User: The target is Inhibitor I9 domain-containing protein from Rhizoctonia solani: MQASGRVPISRAGDSAIPGTYIVTLKPDCNLKSHLDSMKQTHQDATPSQFQVIHEFDILKGYQAKLGGPVLDHLTQRNDVKAIVEERRGTLDGIDALDGGY
The starting antibody Fv, numbered sequentially along each chain, is: VH: EVKLVESGGGLVQPGGSLKLSCATSGFTFGDYNMYWVRQNSEKRLEWVAFISSSGGTIFYADIVKGRFTISRDNAKNTLYLQMSRLKSEDTAMYYCTRAVNHLGKSYFGRGYLADWGQGTLVTVSA VL: DIQMTQTTSSLSASLGDRVTISCRASQDVVIFLNWYQQKPDGTVKLLIFYDDILQSGVPSRFSGSGSGTDYSLTISNLEQEDIATYFCQQNLNLPLTFGGGTKLEIL

Computed backbone of the complex, before any changes:
């Protein structure tokens, strides 16, 4: 079944950690197959355009540096559920990278 | 077995102070971010405060900022909430909660509240 | 702030029924939507986190679904122990915010 329309990107505004995103997949999709396809399609991408940082154990998704054409491609894929711009969770300007599990 | 046990609630007059404690066991306390959440008399749940695993990052709900202080003692596996200048709208059951985050340590606000204590009741009444 | 709305404050159903509890967010919460059960004695447990992932030890008759601003908790084959109030909660942004709760009663 074809998806219609683009997957929106949830932007973080002033709290954004630019260039870093979380991508989640639809329930019936395979994470390994998705990543293999992305690596094949974007084998010439720079690390700032495509670099997987962390694959999640418990949910079907990953954290990555994404830019330009790679990000645009993800918005058009049928297997992508959500794309979320990484964000700092601070009320006092403290970096969101200081936290626990 | 994760356990969170709150204490220190009670009846206090407006303008008064209380210090809540949450004794924890069954997990490595220093590895986890912690929250205080309260439930008022209308049964609405409200986030009160957040403290990171190290204690280095702290956030408060606007309605308690300047009056409440969250802290933790990782050596004693205990979370605290110092409440001052209490008002009638602070009347609530106060829950200690452990946040868990499967998205890695870089996600302060993304922890879900995996474990809850039984609560301690704070009543602010003239 | 992201406001969470559960328009149904109480719901009655029979044992064995399938019930659906709705939750609406004032803005897209993507997958950062969680569900909690509060028993009449005040005990709160996590049921579902990140939209549709079932917490360990929660019966499989509970399921979550939704996207964007509209989310649902479904309880199939309702049992007596499911008498509780159910809260949705978003953890996309601080402040963390909860729905007003849906109290479930069994006829």
């Amino acid at each position: 079944m074809q998806a219609s329309g683009r997957v929106p990107i949830s932007r973080a505004g002033d709290s954004a950690i630019p260039g870093t995103y979380i991508v989640t997949l639809k329930p019936d999709c395979n994470l390994k197959s998705h990543l293999d396809s992305m690596k094949q399609t974007h084998q010439d991408a720079t690390p700032s355009q495509f670099q997987v940082i962390h694959e999640f154990d418990i949910l079907k998704g990953y954290q990555a540096k994404l830019g330009g054409p790679v990000l645009d491609h993800l918005t058009q894929r049928n297997d992508v559920k959500a794309i979320v711009e990484e964000r700092r969770g601070t009320l006092d300007g403290i970096d969101a990278l200081d936290g626990g599990y | 077995e994760v356990k969170l046990v709150e204490s220190g609630g009670g009846l206090v007059q407006p303008g008064g102070s209380l210090k809540l404690s949450c004794a924890t066991s069954g997990f490595t306390f220093g590895d986890y971010n912690m929250y205080w959440v309260r439930q008022n008399s209308e049964k609405r749940l409200e986030w009160v405060a957040f403290i990171s695993s190290s204690g280095g990052t702290i956030f408060y709900a606007d309605i308690v900022k300047g009056r409440f202080t969250i802290s933790r003692d990782n050596a004693k596996n205990t979370l605290y909430l110092q409440m001052s200048r209490l008002k009638s709208e602070d009347t609530a059951m106060y829950y200690c909660t452990r946040a868990v985050n499967h998205l890695g340590k870089s996600y302060f606000g993304r922890g879900y509240l995996a474990d809850w204590g039984q609560g301690t009741l704070v009543t602010v009444s003239a | 702030d992201i406001q969470m709305t559960q328009t149904t404050s109480s719901l009655s159903a029979s044992l064995g029924d399938r019930v659906t509890i709705s939750c609406r967010a004032s803005q897209d919460v993507v997958i950062f939507l969680n569900w909690y059960q509060q028993k009449p004695d005040g005990t709160v447990k996590l049921l579902i986190f990140y939209d549709d992932i079932l917490q360990s030890g929660v019966p499989s008759r509970f399921s979550g679904s939704g996207s964007g601003t509209d989310y649902s908790l479904t309880i199939s084959n309702l049992e007596q122990e499911d008498i509780a109030t159910y809260f949705c909660q978003q953890n996309l942004n601080l402040p963390l915010t909860f729905g007003g709760g849906t109290k479930l009663e069994i006829l």

Reply: All structures and binding effects here are computed, not measured.

User: What is the expected effect of heavy Asp31→Ser, Thr57→Lys and Val100→Asp together?

Reply: Binding is expected to stay about the same, so the start remains the running best. Ser31 loses a backbone hydrogen bond to target Tyr101, and Asp100 has no stable contact. Lys57 still touches target Ile94 but lacks threonine's hydrogen bond to Asp98. The pose shifts, and these bonds seem dispensable.

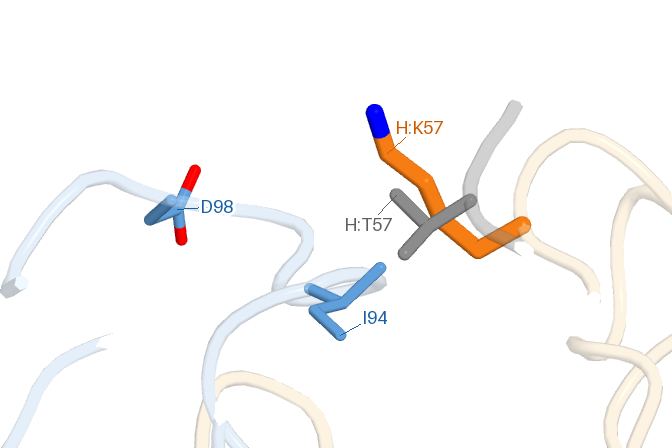
Heavy Thr57→Lys near target Ile94 and Asp98, with the old side chain gray, the new one orange and the target blue. Each close-up shows one of several predicted models, with close polar atoms joined by dashes; some don't hold up in repeat predictions, and the text doesn't count them.

User: Does heavy Gly109→Tyr tend to improve or spoil binding?

Reply: Neither, in the predictions. Glycine has no lasting contact from this CDR-H3 position, whereas tyrosine hydrogen-bonds to the target's Arg87 backbone and lies against Arg88 and Gly89. Added contact alone is evidently not enough.

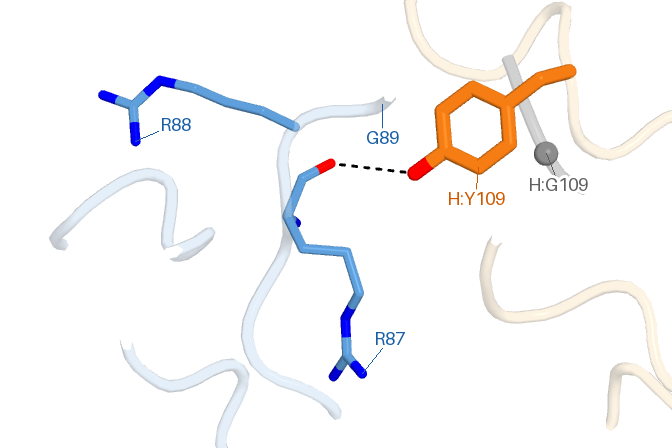
Heavy Gly109→Tyr with target Arg87, Arg88 and Gly89.

User: Is heavy Ser53→Leu with Ser54→Gly and Leu103→Ala an improvement over the running best?

Reply: No, it is predicted to be on par. The CDR-H2 serines only graze the target, and their replacements make no stable contact. Ala103 gives up most of leucine's hold on target Phe56 and Leu59, but the pose shifts and heavy His102 reaches both, perhaps compensating.

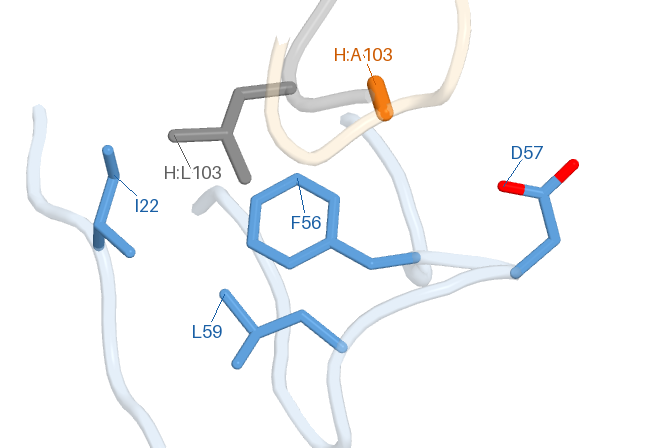
Heavy Leu103→Ala with target Ile22, Phe56, Asp57 and Leu59.

User: What should heavy Tyr32→Phe with light Phe49→Ile do?

Reply: Little change in binding is expected. Phe32 still rests against target Tyr101, so the hydroxyl seems unnecessary. The smaller Ile49, in the framework, loses touch with target Ile58.

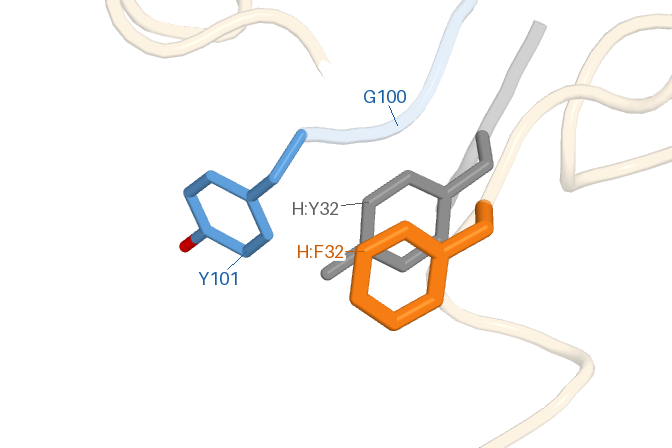
Heavy Tyr32→Phe with target Gly100 and Tyr101.

User: Does heavy Phe59→Leu help or hurt?

Reply: It seems to do neither in the predictions. The CDR-H2 ring spans target Gly89, Thr90 and Leu91, while leucine reaches only Thr90, apparently enough here.

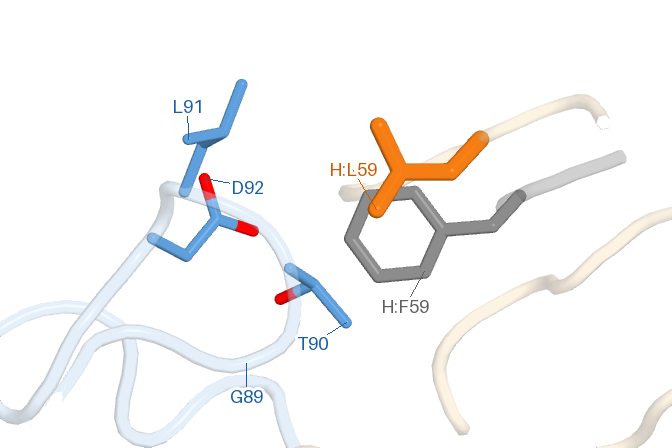
Heavy Phe59→Leu with target Gly89, Thr90, Leu91 and Asp92.

User: Does heavy Tyr32→Glu beat the running best?

Reply: No, predicted binding is similar. Glutamate loses the ring's contact with target Tyr101, and neighboring hydrogen bonds to target Gly100 and Tyr101 go too. CDR-H1's grip on the target's tail therefore appears to matter little.

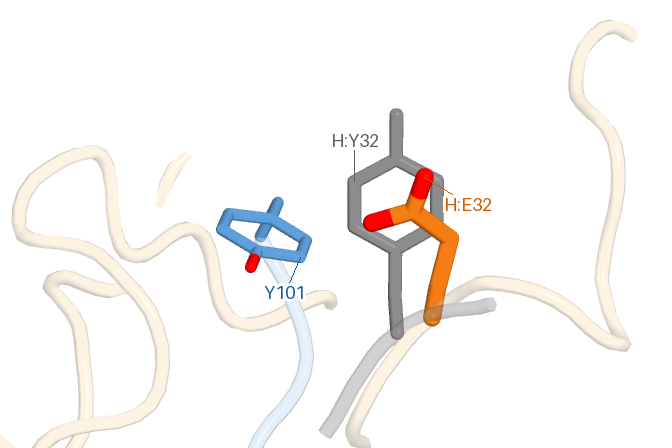
Heavy Tyr32→Glu with target Tyr101.

User: What effect is expected from light Ile53→Phe?

Reply: It is expected to diminish binding. Isoleucine in CDR-L2 sits against target Leu59. The ring may be too bulky there, but the variant's placement is too uncertain for contacts to explain the result.

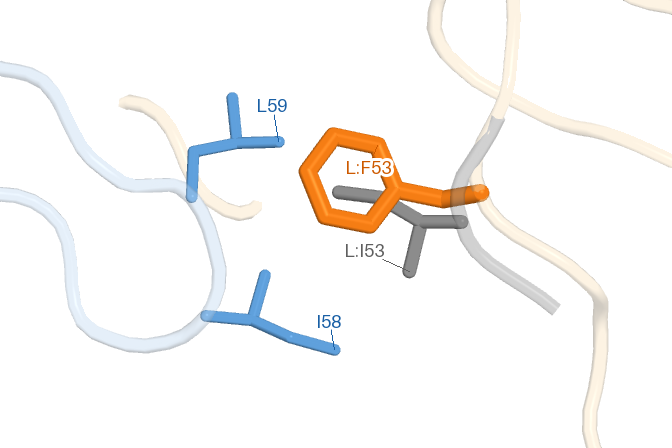
Light Ile53→Phe with target Ile58 and Leu59.

User: Does heavy His102→Glu improve or spoil binding?

Reply: It improves predicted binding and becomes the running best. Histidine in CDR-H3 touches only target Ile58. Glutamate lies along Phe56, Asp57 and Ile58 and hydrogen-bonds to the backbone of the latter two. Carboxylates readily accept bonds from backbone NH groups, which probably anchors this loop. Heavy Leu103 also gains contact with target Ile22.

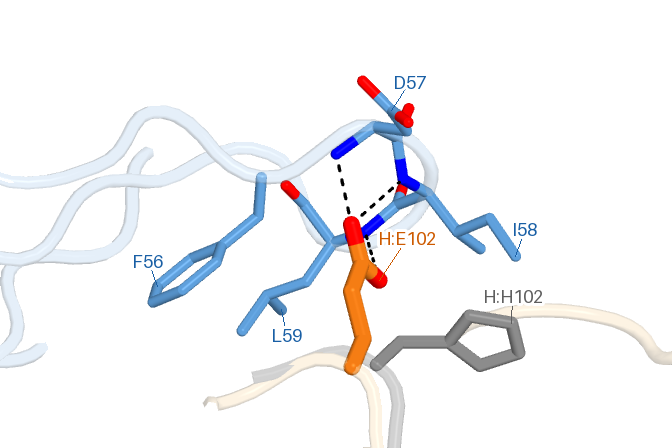
Heavy His102→Glu with target Phe56, Asp57, Ile58 and Leu59.

User: Is light Asp52→Tyr an improvement?

Reply: No, it is predicted to be level and is not kept. This CDR-L2 swap trades a salt bridge to target Lys81 for ring contact with Pro27 and Lys81. Light Ile31 and the light Gly66 backbone also engage Lys81, plausibly offsetting the lost charge pair.

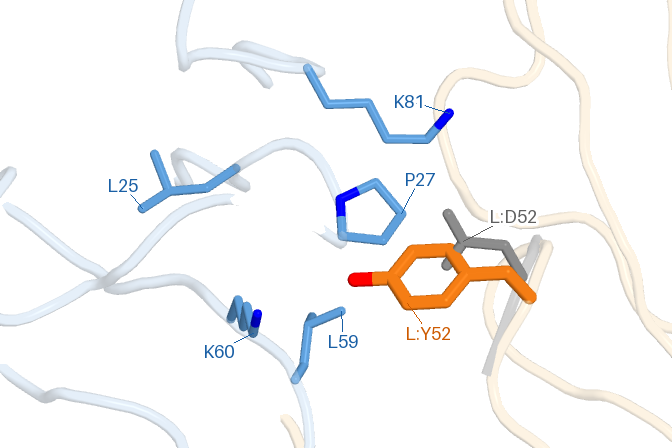
Light Asp52→Tyr with target Pro27, Lys60 and Lys81.

User: What is expected from heavy Glu102→Phe with light Phe49→Tyr and Asp52→Trp?

Reply: Weaker binding is expected. Phe102 touches only target Ile58, and the pose shifts. Tyr49 keeps its contact with Ile58, while Trp52 exchanges the salt bridge for contact with target Pro27, Lys60 and Lys81. Losing glutamate's backbone bonds is a likely cause, though it is not isolated.

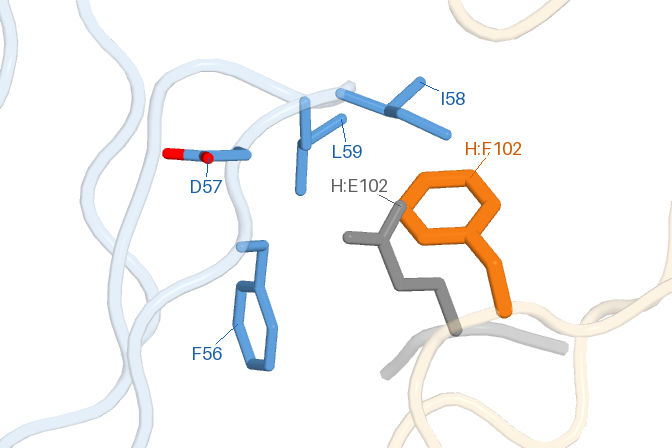
Heavy Glu102→Phe with target Phe56, Asp57, Ile58 and Leu59.

User: Do heavy Arg110→Tyr, light Asp52→Tyr and light Leu92→Phe help or hurt together?

Reply: They help in the predictions, and all enter the running best. Tyr110 removes a positive charge beside target Arg87 and hydrogen-bonds to the target's Thr90 backbone. Tyr52 replaces the salt bridge, meeting target Pro27 and Lys81 and bonding to the Leu25 backbone. Phe92 trades leucine's packing for a backbone bond to Arg87. Relieved repulsion may contribute, but the pose shifts and no single swap can be credited.

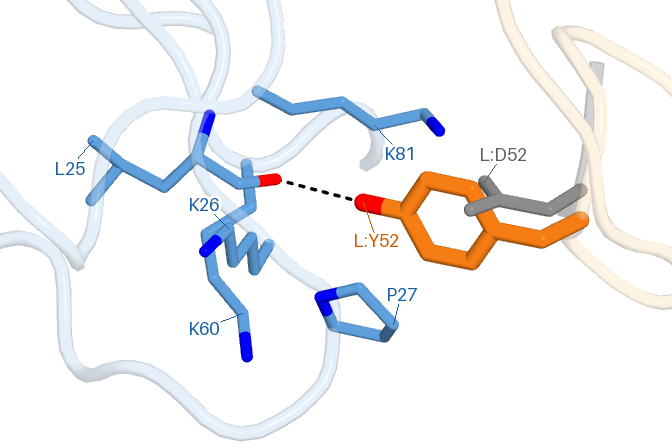
Light Asp52→Tyr with target Leu25, Pro27 and Lys81.

User: Does heavy Phe108→Thr improve on the running best?

Reply: No, it is predicted to be on par, so phenylalanine stays. Its ring covers target Val84 and Arg87, while threonine touches Ile22 and hydrogen-bonds to Glu86. Polar bonds seem able to replace packing here.

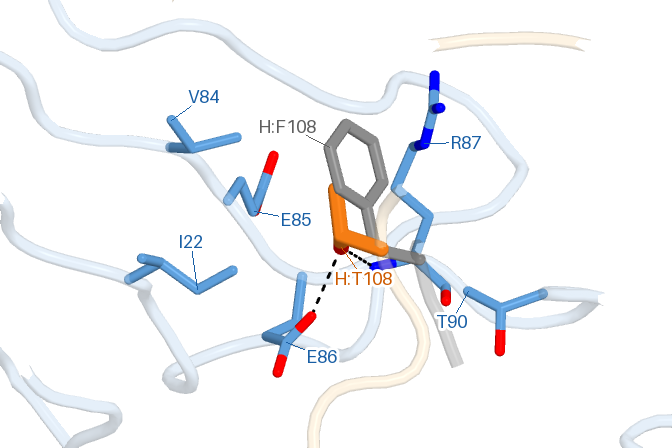
Heavy Phe108→Thr with target Ile22, Val84, Glu86 and Arg87.

User: What should heavy Glu102→Trp with Leu103→Ile do?

Reply: They are expected to diminish binding greatly. Trp102 loses glutamate's contact with target Ile58, although Ile103 keeps Phe56 and adds Leu59. The pose shifts, and heavy Tyr107 and Phe108 lose links to target Glu86 and Arg87. A bulky ring may fit poorly at 102, but either swap could be responsible.

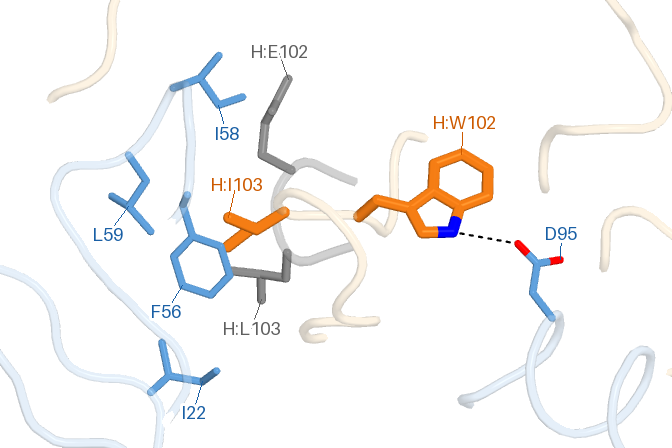
Heavy Glu102→Trp and Leu103→Ile with target Phe56, Ile58 and Leu59.

User: Do light Tyr52→Asp, Asn93→Arg and Leu96→Ile improve or spoil binding?

Reply: They spoil predicted binding by a wide margin. Asp52 regains the salt bridge to target Lys81 but loses Leu25 and Pro27. In CDR-L3, Arg93 replaces a hydrogen bond to target Arg87 with a nearby like charge, and position 96 has no stable contact either way. Repulsion is a plausible contributor.

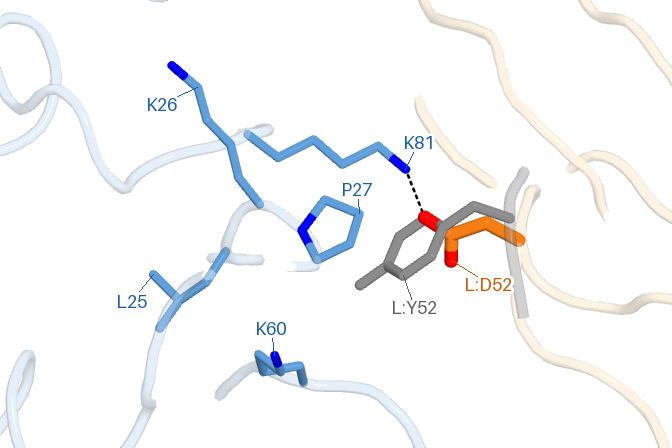
Light Tyr52→Asp with target Leu25, Pro27 and Lys81.

User: Is heavy Thr57→Arg with light Tyr52→Asp and Phe92→Asn an improvement?

Reply: No, it is a predicted step backward. Arg57 forms a salt bridge with target Asp95, which threonine only brushes, and Asn92 keeps the backbone bond to target Arg87. Asp52 again trades ring contacts for a salt bridge, and the pose shifts. These charge pairs apparently do not make up for what is lost.

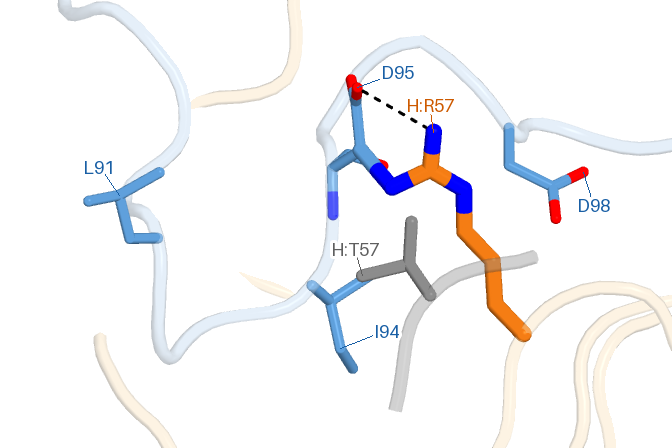
Heavy Thr57→Arg with target Ile94, Asp95 and Asp98.

User: What is the expected effect of heavy Thr57→Ser with Asn101→Ser?

Reply: They are expected to enhance binding, and both are kept. Ser57 grazes target Gly93 and Ala96 instead of Asp95, and position 101 has no stable contact before or after, so direct contacts do not explain the gain. It may be indirect: heavy Glu102 gains a bond to the target's Leu59 backbone and heavy Tyr107 reaches target Gly89, though other contacts lapse.

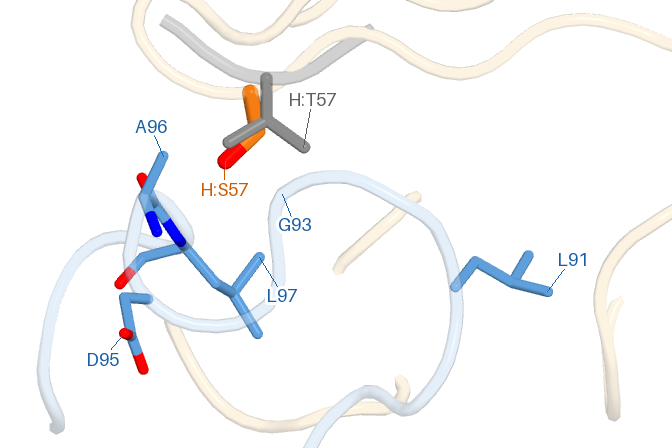
Heavy Thr57→Ser with target Gly93, Asp95 and Ala96.

User: Which design is best overall?

Reply: The one with heavy Thr57→Ser, Asn101→Ser, His102→Glu and Arg110→Tyr, plus light Asp52→Tyr and Leu92→Phe. It is predicted to bind far better than the start, with a confidently modelled interface.
Its sequence is: VH: EVKLVESGGGLVQPGGSLKLSCATSGFTFGDYNMYWVRQNSEKRLEWVAFISSSGGSIFYADIVKGRFTISRDNAKNTLYLQMSRLKSEDTAMYYCTRAVSELGKSYFGYGYLADWGQGTLVTVSA VL: DIQMTQTTSSLSASLGDRVTISCRASQDVVIFLNWYQQKPDGTVKLLIFYDYILQSGVPSRFSGSGSGTDYSLTISNLEQEDIATYFCQQNFNLPLTFGGGTKLEIL

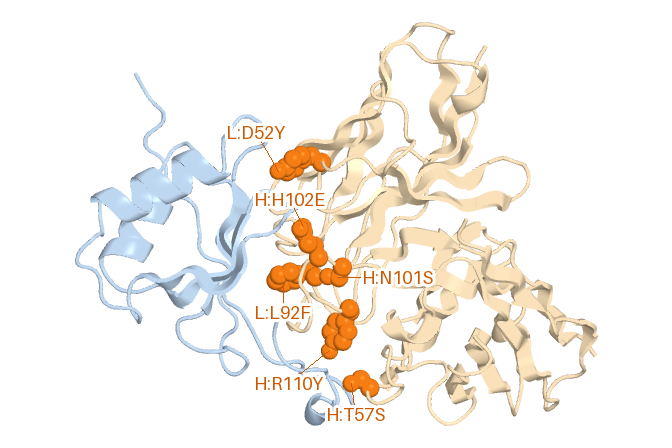
The final complex, with the target pale blue, the binder pale orange and side chains that differ from the start as orange spheres.

User: What does this target want from a binder?

Reply: The predictions most clearly favor glutamate at heavy 102, bonding to the target's Asp57–Leu59 backbone despite Asp57's nearby charge. It is the only swap that helps when made alone. Around it, heavy Leu103 and Phe108 cover target Ile22, Phe56 and Val84, though smaller residues can be tolerated, while heavy Ser106 bonds to target Glu86 and heavy Tyr107 lies against Arg87.

On the light chain, the favored design puts hydrophobic Phe49 and Tyr50 against target Ile58 and Leu59, and surrounds target Lys81 with Ile31, Asp51 and Tyr52, that tyrosine helping only as part of a combination.

The predictions disfavor phenylalanine at light 53. Less certainly, because those swaps come in groups, they disfavor large aromatics at heavy 102 and favor neutral residues over arginine at heavy 110 and light 93, beside target Arg87.